The target is DUF5348 domain-containing protein, shown in a sequence that may cover just one domain: MVNIYRGTLVLNELGRYEIDGTSIYFTSGDQIEYLVNKVWKISRVEHNGEDYYLVADPGLKMLGLTARARI

The starting binder is a nanobody, numbered sequentially along its chain: EVQLVESGGGLVQPGGSLRLSCAASGRISVGAVIGWFRQAPGKGRELVASIRLNGGRTYYPDSVEGRFTISRDNAKRMVYLQMNSLRAEDTAVYYCAARDGDPYSTEWAYWGQGTQVTVSS

This is the structural model for those sequences.
Amino acid sequence: MVNIYRGTLVLNELGRYEIDGTSIYFTSGDQIEYLVNKVWKISRVEHNGEDYYLVADPGLKMLGLTARARI
Amino acid sequence: EVQLVESGGGLVQPGGSLRLSCAASGRISVGAVIGWFRQAPGKGRELVASIRLNGGRTYYPDSVEGRFTISRDNAKRMVYLQMNSLRAEDTAVYYCAARDGDPYSTEWAYWGQGTQVTVSS
């Protein structure tokens, strides 16, 4: 059974982007789905030495995006 | 951070079966991997099974392949190790451990306290 967690990305106290209210976070190598202009996109999350970024949209700030995880 | 609690260890005869459970609570990454390790007296810790929570892909070393089966129930935040055809050399403390899915780090950062499995006549 696949569970869907959806919400706004916030920075948690471990320095990772977390779906707010869920205890589910993203780190290097993780797959993420996120909403841009009302369209769901998919990317791998990676770290560049200063912050996490989306490989498919490396200039897009992750903080505040609507995101989801299927696990 | 994730917290892990093992249960289900005990004394079993050779050829017997035992099912271990690992309850996970707290923060977990999307790509987390849960593993079972064992440590016999005087030996290092040995990975005996792992499962990626996202997608359920598993790994077993040759020493247990075909005898041990790892599974997960993500809704209950549980991971199980079914151990069949147990042998004396399977006697060890069994630990549940976790890491995130970061391909640049293979460090198992979170560990339970362990559960004893003894295979003896």

Every structure and binding outcome here comes from prediction rather than measurement.

## Candidate 1

If we mutate the binder's arginine 27 to valine, isoleucine 28 to arginine and aspartate 102 to valine, should we expect improvement? No, expect a steep decline, with no reliable pose. In the starting design, CDR1's Arg27 forms a salt bridge with target Glu18, and Ile28 pairs backbone to backbone with target Ser23 and Tyr25. CDR3's Asp102 only grazes the target. Losing the salt bridge is one plausible cause.

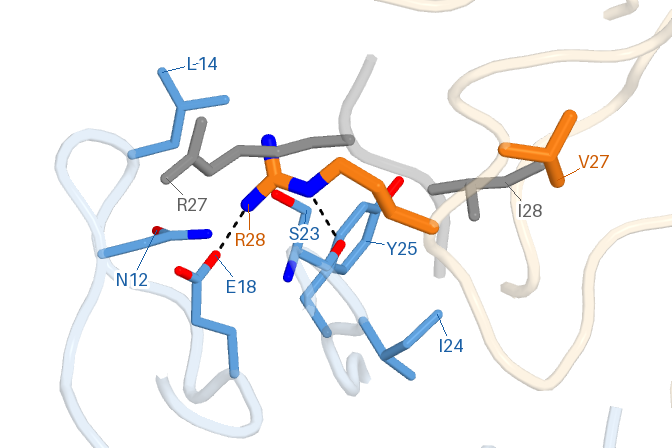
Arginine 27 to valine and isoleucine 28 to arginine near target Glu18, Ser23 and Tyr25, with old side chains gray, new ones orange and target residues blue. Only one of the repeated predictions is pictured each time, with dashes for its possible hydrogen bonds; the text counts only contacts that most of the models share.

## Candidate 2

Can leucine 53 to isoleucine and asparagine 54 to aspartate be regarded as beneficial? Yes, the pair is predicted to be beneficial and becomes the incumbent, the best design so far. Both CDR2 residues now brush target Ile71, where previously only Asn54 packed. Binder Arg27 adds packing against target Glu18, but the local contacts do not explain the gain.

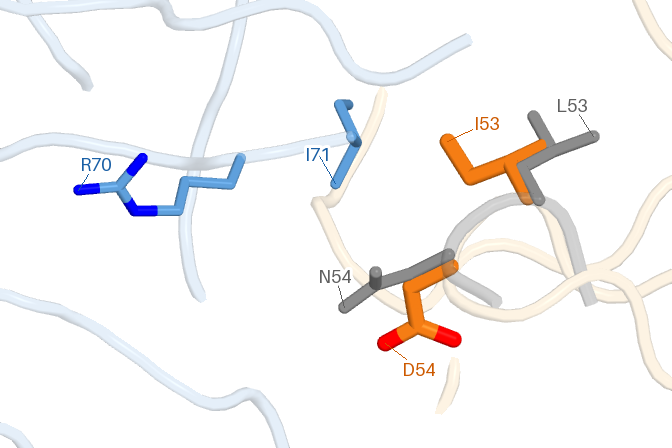
Leucine 53 to isoleucine and asparagine 54 to aspartate beside target Arg70 and Ile71.

## Candidate 3

Would you expect isoleucine 53 to leucine, arginine 99 to aspartate and proline 103 to threonine to help? No, they should severely hinder engagement. No credible complex emerges. Leucine at 53 was tolerated at the start, which points toward the CDR3 mutations. Pro103 packs against target Ser28 and may stiffen its loop, while Arg99 has no lasting target contact.

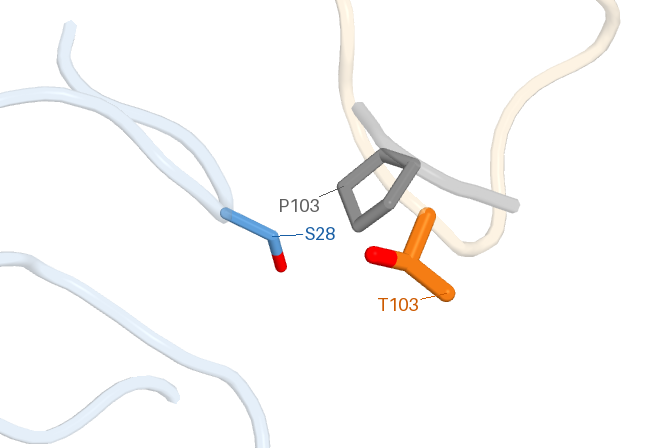
Proline 103 to threonine beside target Ser28.

## Candidate 4

If we introduce glycine 26 to aspartate, serine 29 to alanine and aspartate 102 to asparagine, should the binder improve? No, expect a large decline and no dependable pose. The incumbent's Ser29 rests against target Tyr25, while Gly26 and Asp102 make only glancing contacts. Alanine removes a hydroxyl from the interface, but no single mutation can be blamed.

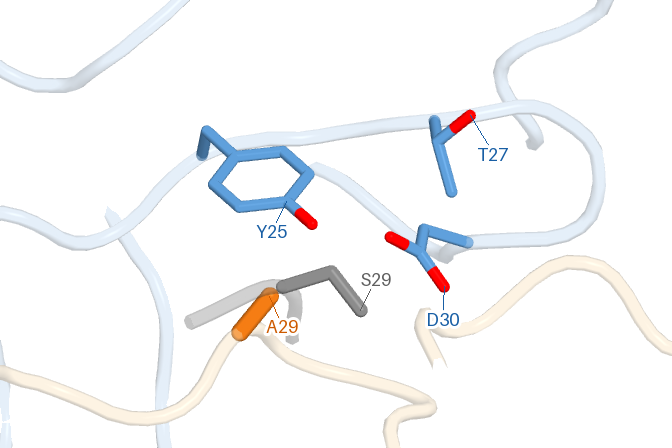
Serine 29 to alanine, overlaid on the incumbent's pose, near target Tyr25, Thr27 and Asp30.

## Candidate 5

Can glycine 26 to serine, arginine 27 to methionine and serine 29 to leucine be considered beneficial? No, they are predicted to be highly detrimental, leaving the pose unresolved. The incumbent's Arg27 forms salt bridges with target Glu13 and Glu18. Methionine keeps much of that reach but none of the charge, and leucine adds a second nonpolar side chain along the same edge.

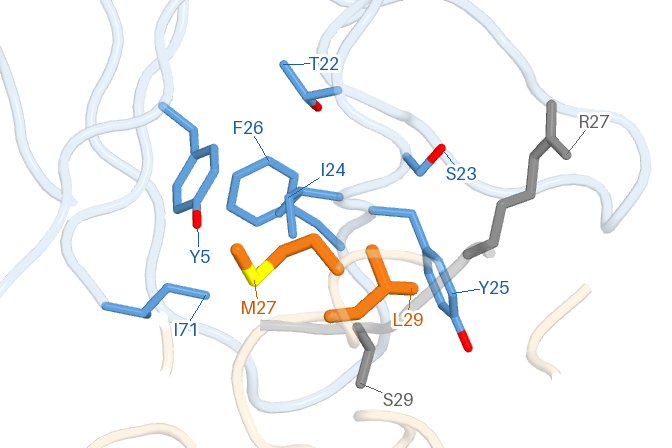
Arginine 27 to methionine and serine 29 to leucine, overlaid on the incumbent's pose, near target Ser23, Ile24 and Tyr25.

## Candidate 6

Would you expect glycine 26 to leucine, arginine 27 to tyrosine and valine 30 to isoleucine to aid engagement? No, they should greatly hinder it, and no convincing pose appears. Tyrosine cannot replace the salt bridges of Arg27. Binder Val30 pairs with the backbone of target Tyr25 and packs against target Phe26 and Asp30, where an extra carbon might be a tight fit.

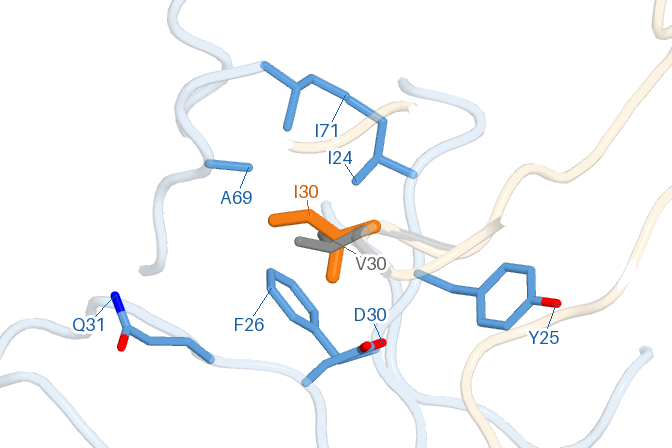
Valine 30 to isoleucine among target Ile24, Tyr25, Phe26, Asp30 and Ile71.

## Candidate 7

If we introduce serine 29 to methionine and aspartate 100 to tryptophan, should we expect improvement? No, expect a sharp decline, with no trustworthy placement. The incumbent's Asp100 forms a salt bridge with target Arg16 and packs against target Thr27. Tryptophan removes that charge pairing, while methionine replaces a small polar neighbor of target Tyr25. Either could be responsible.

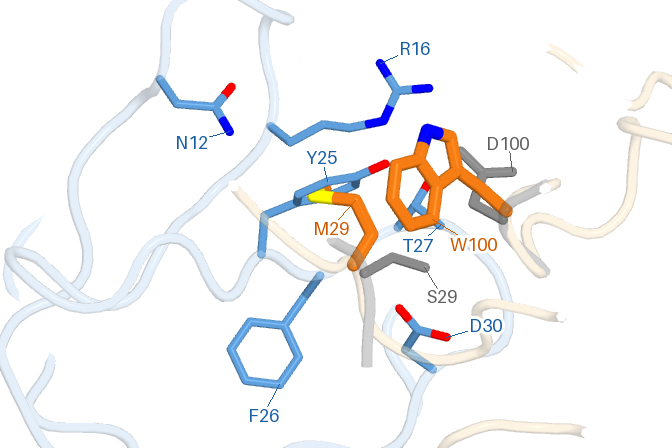
Serine 29 to methionine and aspartate 100 to tryptophan, overlaid on the incumbent's pose, near target Arg16, Tyr25 and Thr27.

## Candidate 8

Can glycine 101 to glutamine and aspartate 102 to glutamine be regarded as beneficial? No, they are predicted to be detrimental. These CDR3 positions only skim target Arg16, Thr27 and Ser28, before and after. The longer side chains gain no firm contact, and giving up glycine's flexibility or a negative charge near target Arg16 may carry a cost.

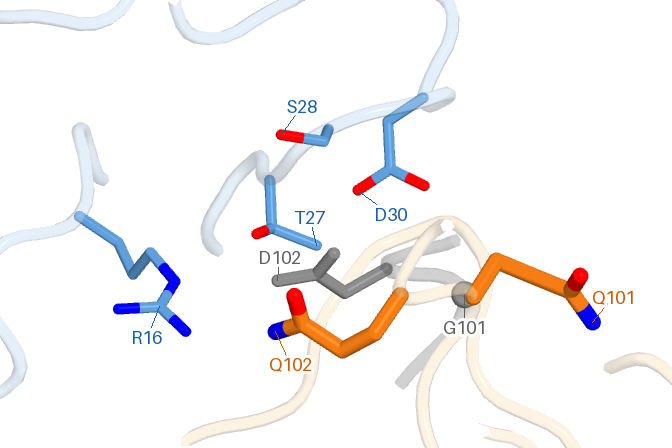
Glycine 101 and aspartate 102, each changed to glutamine, near target Arg16, Thr27 and Ser28.

## Candidate 9

Would you expect glycine 26 to leucine, glycine 101 to asparagine and proline 103 to lysine to help? No, they should hinder engagement. Binder Asn101 gains a hydrogen bond to target Asp30, and Lys103 trades proline's packing on target Ser28 for a salt bridge with target Glu46. Leu26 just brushes target Ser23. The new bonds may not repay the loss of glycine and proline, which often shape loops.

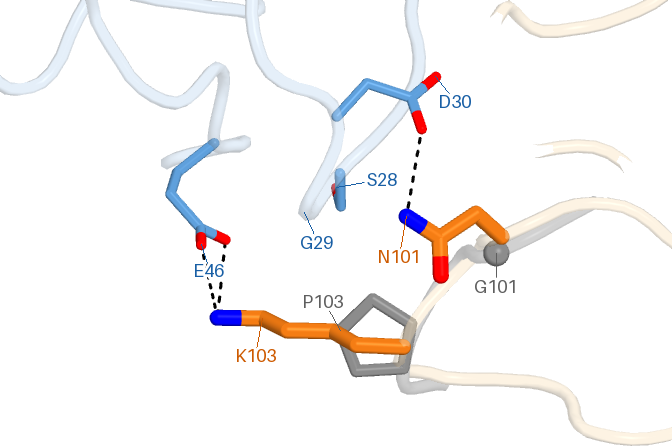
Glycine 101 to asparagine and proline 103 to lysine near target Ser28, Asp30 and Glu46.

## Candidate 10

If we introduce arginine 27 to tyrosine, serine 29 to isoleucine and valine 30 to proline, should the binder improve? No, expect a major decline and no settled pose. Besides the lost charge at 27, proline lacks the backbone amide hydrogen used in strand pairing. It probably disrupts the pairing of binder position 30 with target Tyr25.

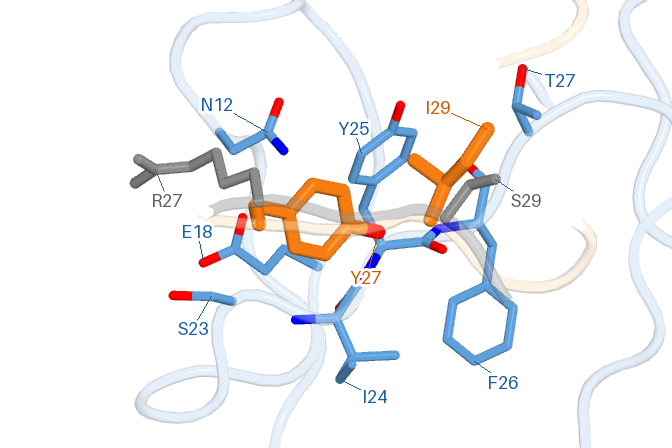
Arginine 27 to tyrosine and serine 29 to isoleucine, overlaid on the incumbent's pose, near target Glu18, Tyr25 and Thr27.

## Candidate 11

Can arginine 27 to leucine and valine 30 to leucine be considered beneficial? No, they are predicted to be strongly detrimental, without a reliable pose. Leucine cannot pair with the target's glutamates, and it favors strand geometry less than valine does. Every change at binder position 30 so far accompanies loss of Arg27, so its own effect is unknown.

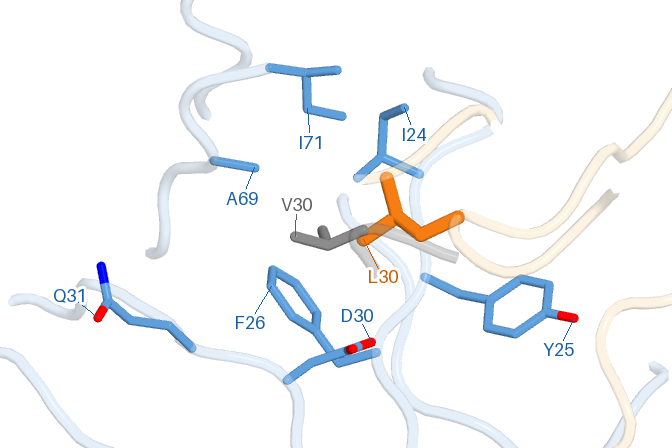
Valine 30 to leucine among target Ile24, Phe26, Asp30 and Ile71.

## Candidate 12

Would you expect glycine 101 to alanine and proline 103 to tryptophan to aid engagement? No, they should hinder it. Binder Trp103 packs against target Gly29 and hydrogen-bonds to its backbone, replacing proline's contact with target Ser28. Ala101 stays peripheral, and binder Asp100 loses its packing on target Thr27. The loop may shift unfavorably to accommodate the pair.

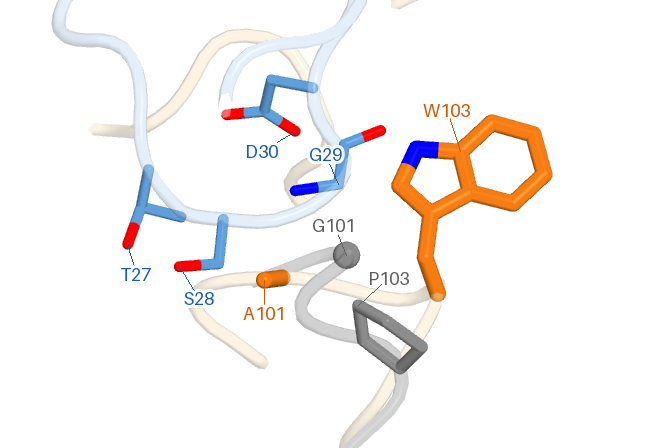
Glycine 101 to alanine and proline 103 to tryptophan near target Thr27, Ser28 and Gly29, with the incumbent overlaid on the new pose.

## Candidate 13

If we introduce isoleucine 28 to threonine, isoleucine 53 to phenylalanine and aspartate 102 to asparagine, should we expect improvement? No, expect a decline. Binder Thr28 keeps the backbone bonds to target Ser23 and Tyr25, so these do not require isoleucine. Phe53 still only grazes target Ile71, and Asn102 loses faint contacts with target Arg16 and Thr27. Such small differences leave the cause unclear.

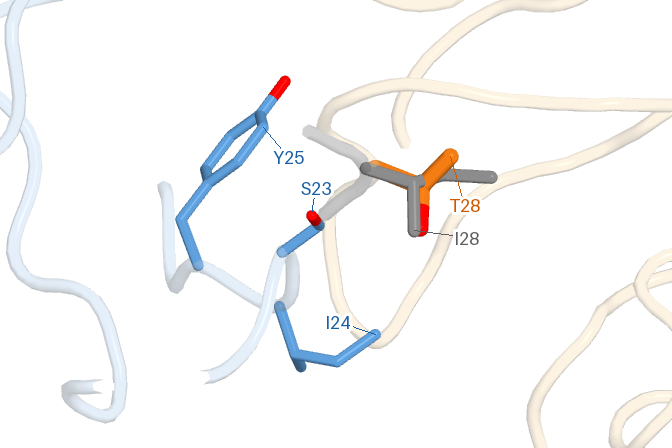
Isoleucine 28 to threonine beside target Ser23, Ile24 and Tyr25.

## Candidate 14

Can arginine 27 to tryptophan, isoleucine 28 to asparagine and aspartate 100 to valine be regarded as beneficial? No, they are predicted to be severely detrimental, and no credible pose remains. The binder gives up the charges that pair with target Glu13, Glu18 and Arg16. Asparagine is also a poor strand former, which may loosen the backbone pairing at 28.

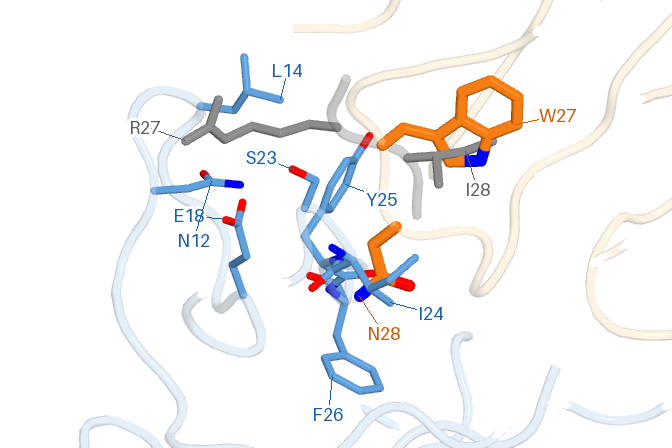
Arginine 27 to tryptophan and isoleucine 28 to asparagine, overlaid on the incumbent's pose, near target Glu18, Ser23 and Tyr25.

## Candidate 15

Would you expect arginine 27 to lysine, serine 29 to threonine and aspartate 102 to glycine to help? No, they should hinder engagement, though the complex holds. Binder Lys27 keeps the salt bridge to target Glu18 but not to Glu13. Thr29 adds packing on target Thr27, and Gly102 remains marginal. Other contacts reshuffle, and binder Gly31 loses its bond to target Asp30. Among the replacements at 27, only lysine retains a pose, suggesting that positive charge matters there.

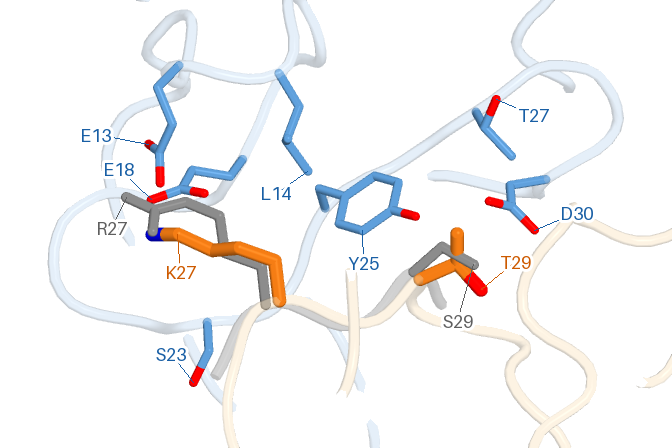
Arginine 27 to lysine and serine 29 to threonine near target Glu13, Glu18, Tyr25 and Thr27.

## Candidate 16

If we introduce serine 29 to glutamate, isoleucine 53 to leucine and aspartate 102 to tyrosine, should the binder improve? No, expect a steep decline, with the pose left uncertain. Binder positions 53 and 102 have only light contacts to lose. Glutamate at 29 would sit near target Asp30, making charge repulsion a plausible but unproven cause.

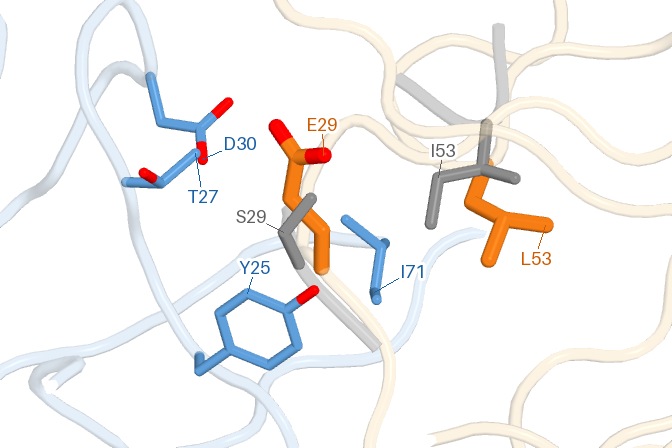
Serine 29 to glutamate and isoleucine 53 to leucine near target Tyr25, Asp30 and Ile71.

## Candidate 17

Can isoleucine 28 to leucine, serine 29 to arginine and glycine 31 to serine be considered beneficial? Yes, they are predicted to be highly beneficial, and this candidate becomes the incumbent. Binder Leu28 preserves the backbone pairing. Where serine packed only on target Tyr25, Arg29 also packs on target Thr27 and Asp30, hydrogen-bonds to the backbone of target Ser28 and forms a salt bridge with Asp30. Binder Ser31 bonds to that same aspartate, which Gly31 reached through its backbone.

Elsewhere, binder Val30 adds packing on target Ile24 and Ile71, and the backbone of framework Asn74 bonds to target Tyr5, although binder Asp100 loses its packing on target Thr27. Surrounding the target's aspartate with a positive charge and a hydroxyl probably helps, but the three mutations share the credit.

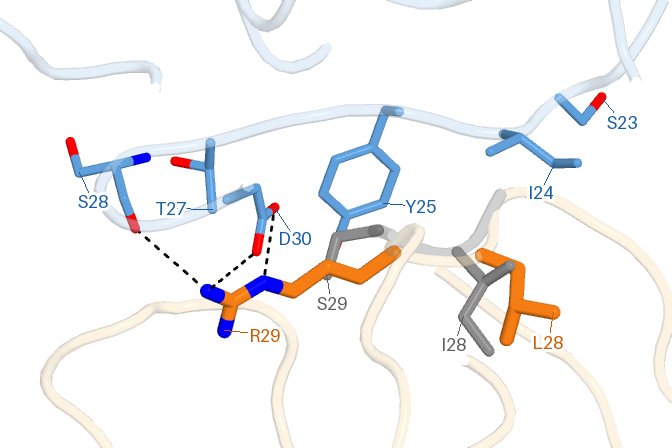
Isoleucine 28 to leucine and serine 29 to arginine along target Ser23, Tyr25, Thr27, Ser28 and Asp30.

## Candidate 18

Would you expect arginine 29 to phenylalanine, serine 31 to tyrosine and isoleucine 53 to leucine to aid engagement? No, they should badly hinder it, and no dependable pose is found. Phenylalanine can make neither the salt bridge to target Asp30 nor the side-chain hydrogen bond to target Ser28. Tyrosine keeps a hydroxyl at 31, but probably holds it too far out to replace serine's.

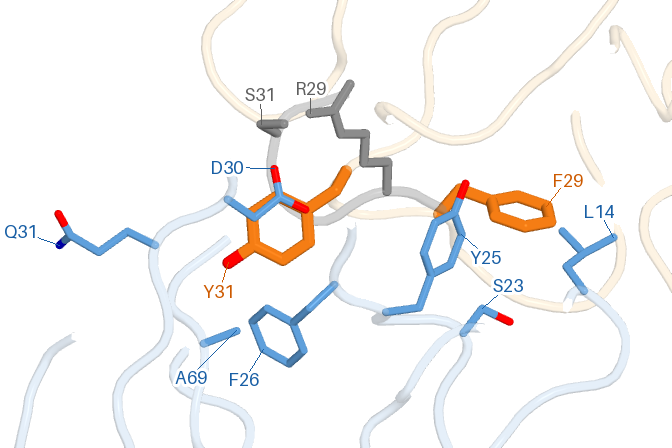
Arginine 29 to phenylalanine and serine 31 to tyrosine near target Tyr25, Phe26 and Asp30.

## Candidate 19

If we introduce arginine 57 to glycine, threonine 106 to glycine and alanine 109 to valine, should we expect improvement? Yes, improvement is expected, making this the incumbent. None of these positions, one in CDR2 and two in CDR3, contacts the target consistently before or after. Framework Arg72 gains a hydrogen bond to the backbone of target Ile71, so the effect may be indirect.

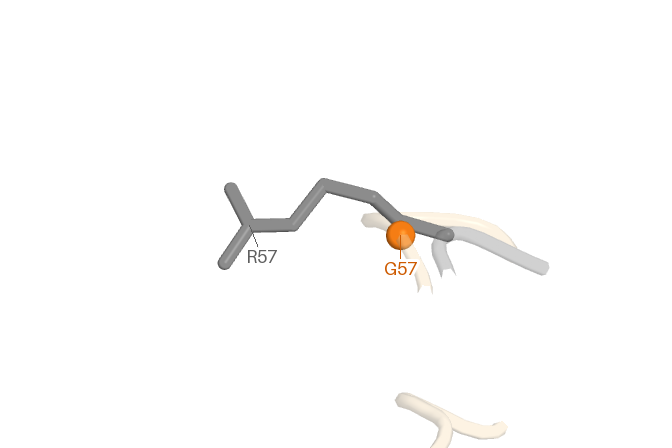
Arginine 57 to glycine, with no target residue close enough to be drawn.

## What the target wants

Candidate 19 is the best overall, carrying the mutations of candidates 2, 17 and 19. It has a confidently modelled interface and is predicted to bind far better than the starting design.

Its sequence is: EVQLVESGGGLVQPGGSLRLSCAASGRLRVSAVIGWFRQAPGKGRELVASIRIDGGGTYYPDSVEGRFTISRDNAKRMVYLQMNSLRAEDTAVYYCAARDGDPYSGEWVYWGQGTQVTVSS

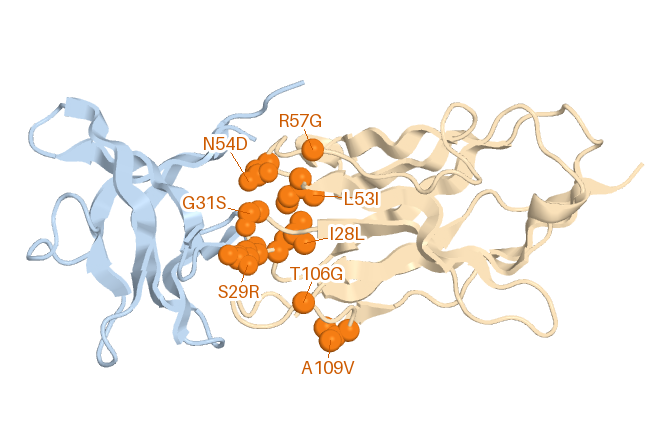
The final complex, with the target pale blue, the binder pale orange and side chains that differ from the start as orange spheres.

The predictions favor a CDR1 that runs alongside the target's strand, with binder positions 28 and 30 pairing their backbones with target Ser23 and Tyr25. Leucine or isoleucine suits 28, and valine at 30 fits against target Ile24, Phe26 and Ile71. They also favor arginine at 27 for target Glu13 and Glu18, arginine at 29 for target Asp30, and a small serine at 31 for that same aspartate. Framework Arg72, Asn74, Ala75 and Arg77 add hydrogen bonds around target Tyr5, Thr22 and Ile71, while binder Pro103 packs on target Thr27 and Ser28.

The predictions disfavor uncharged residues at binder position 27, nonpolar or acidic ones at 29, and replacing Asp100, Gly101 or Pro103, even where new bonds appear. Because the mutations always come in groups, these preferences are inferences from recurring patterns.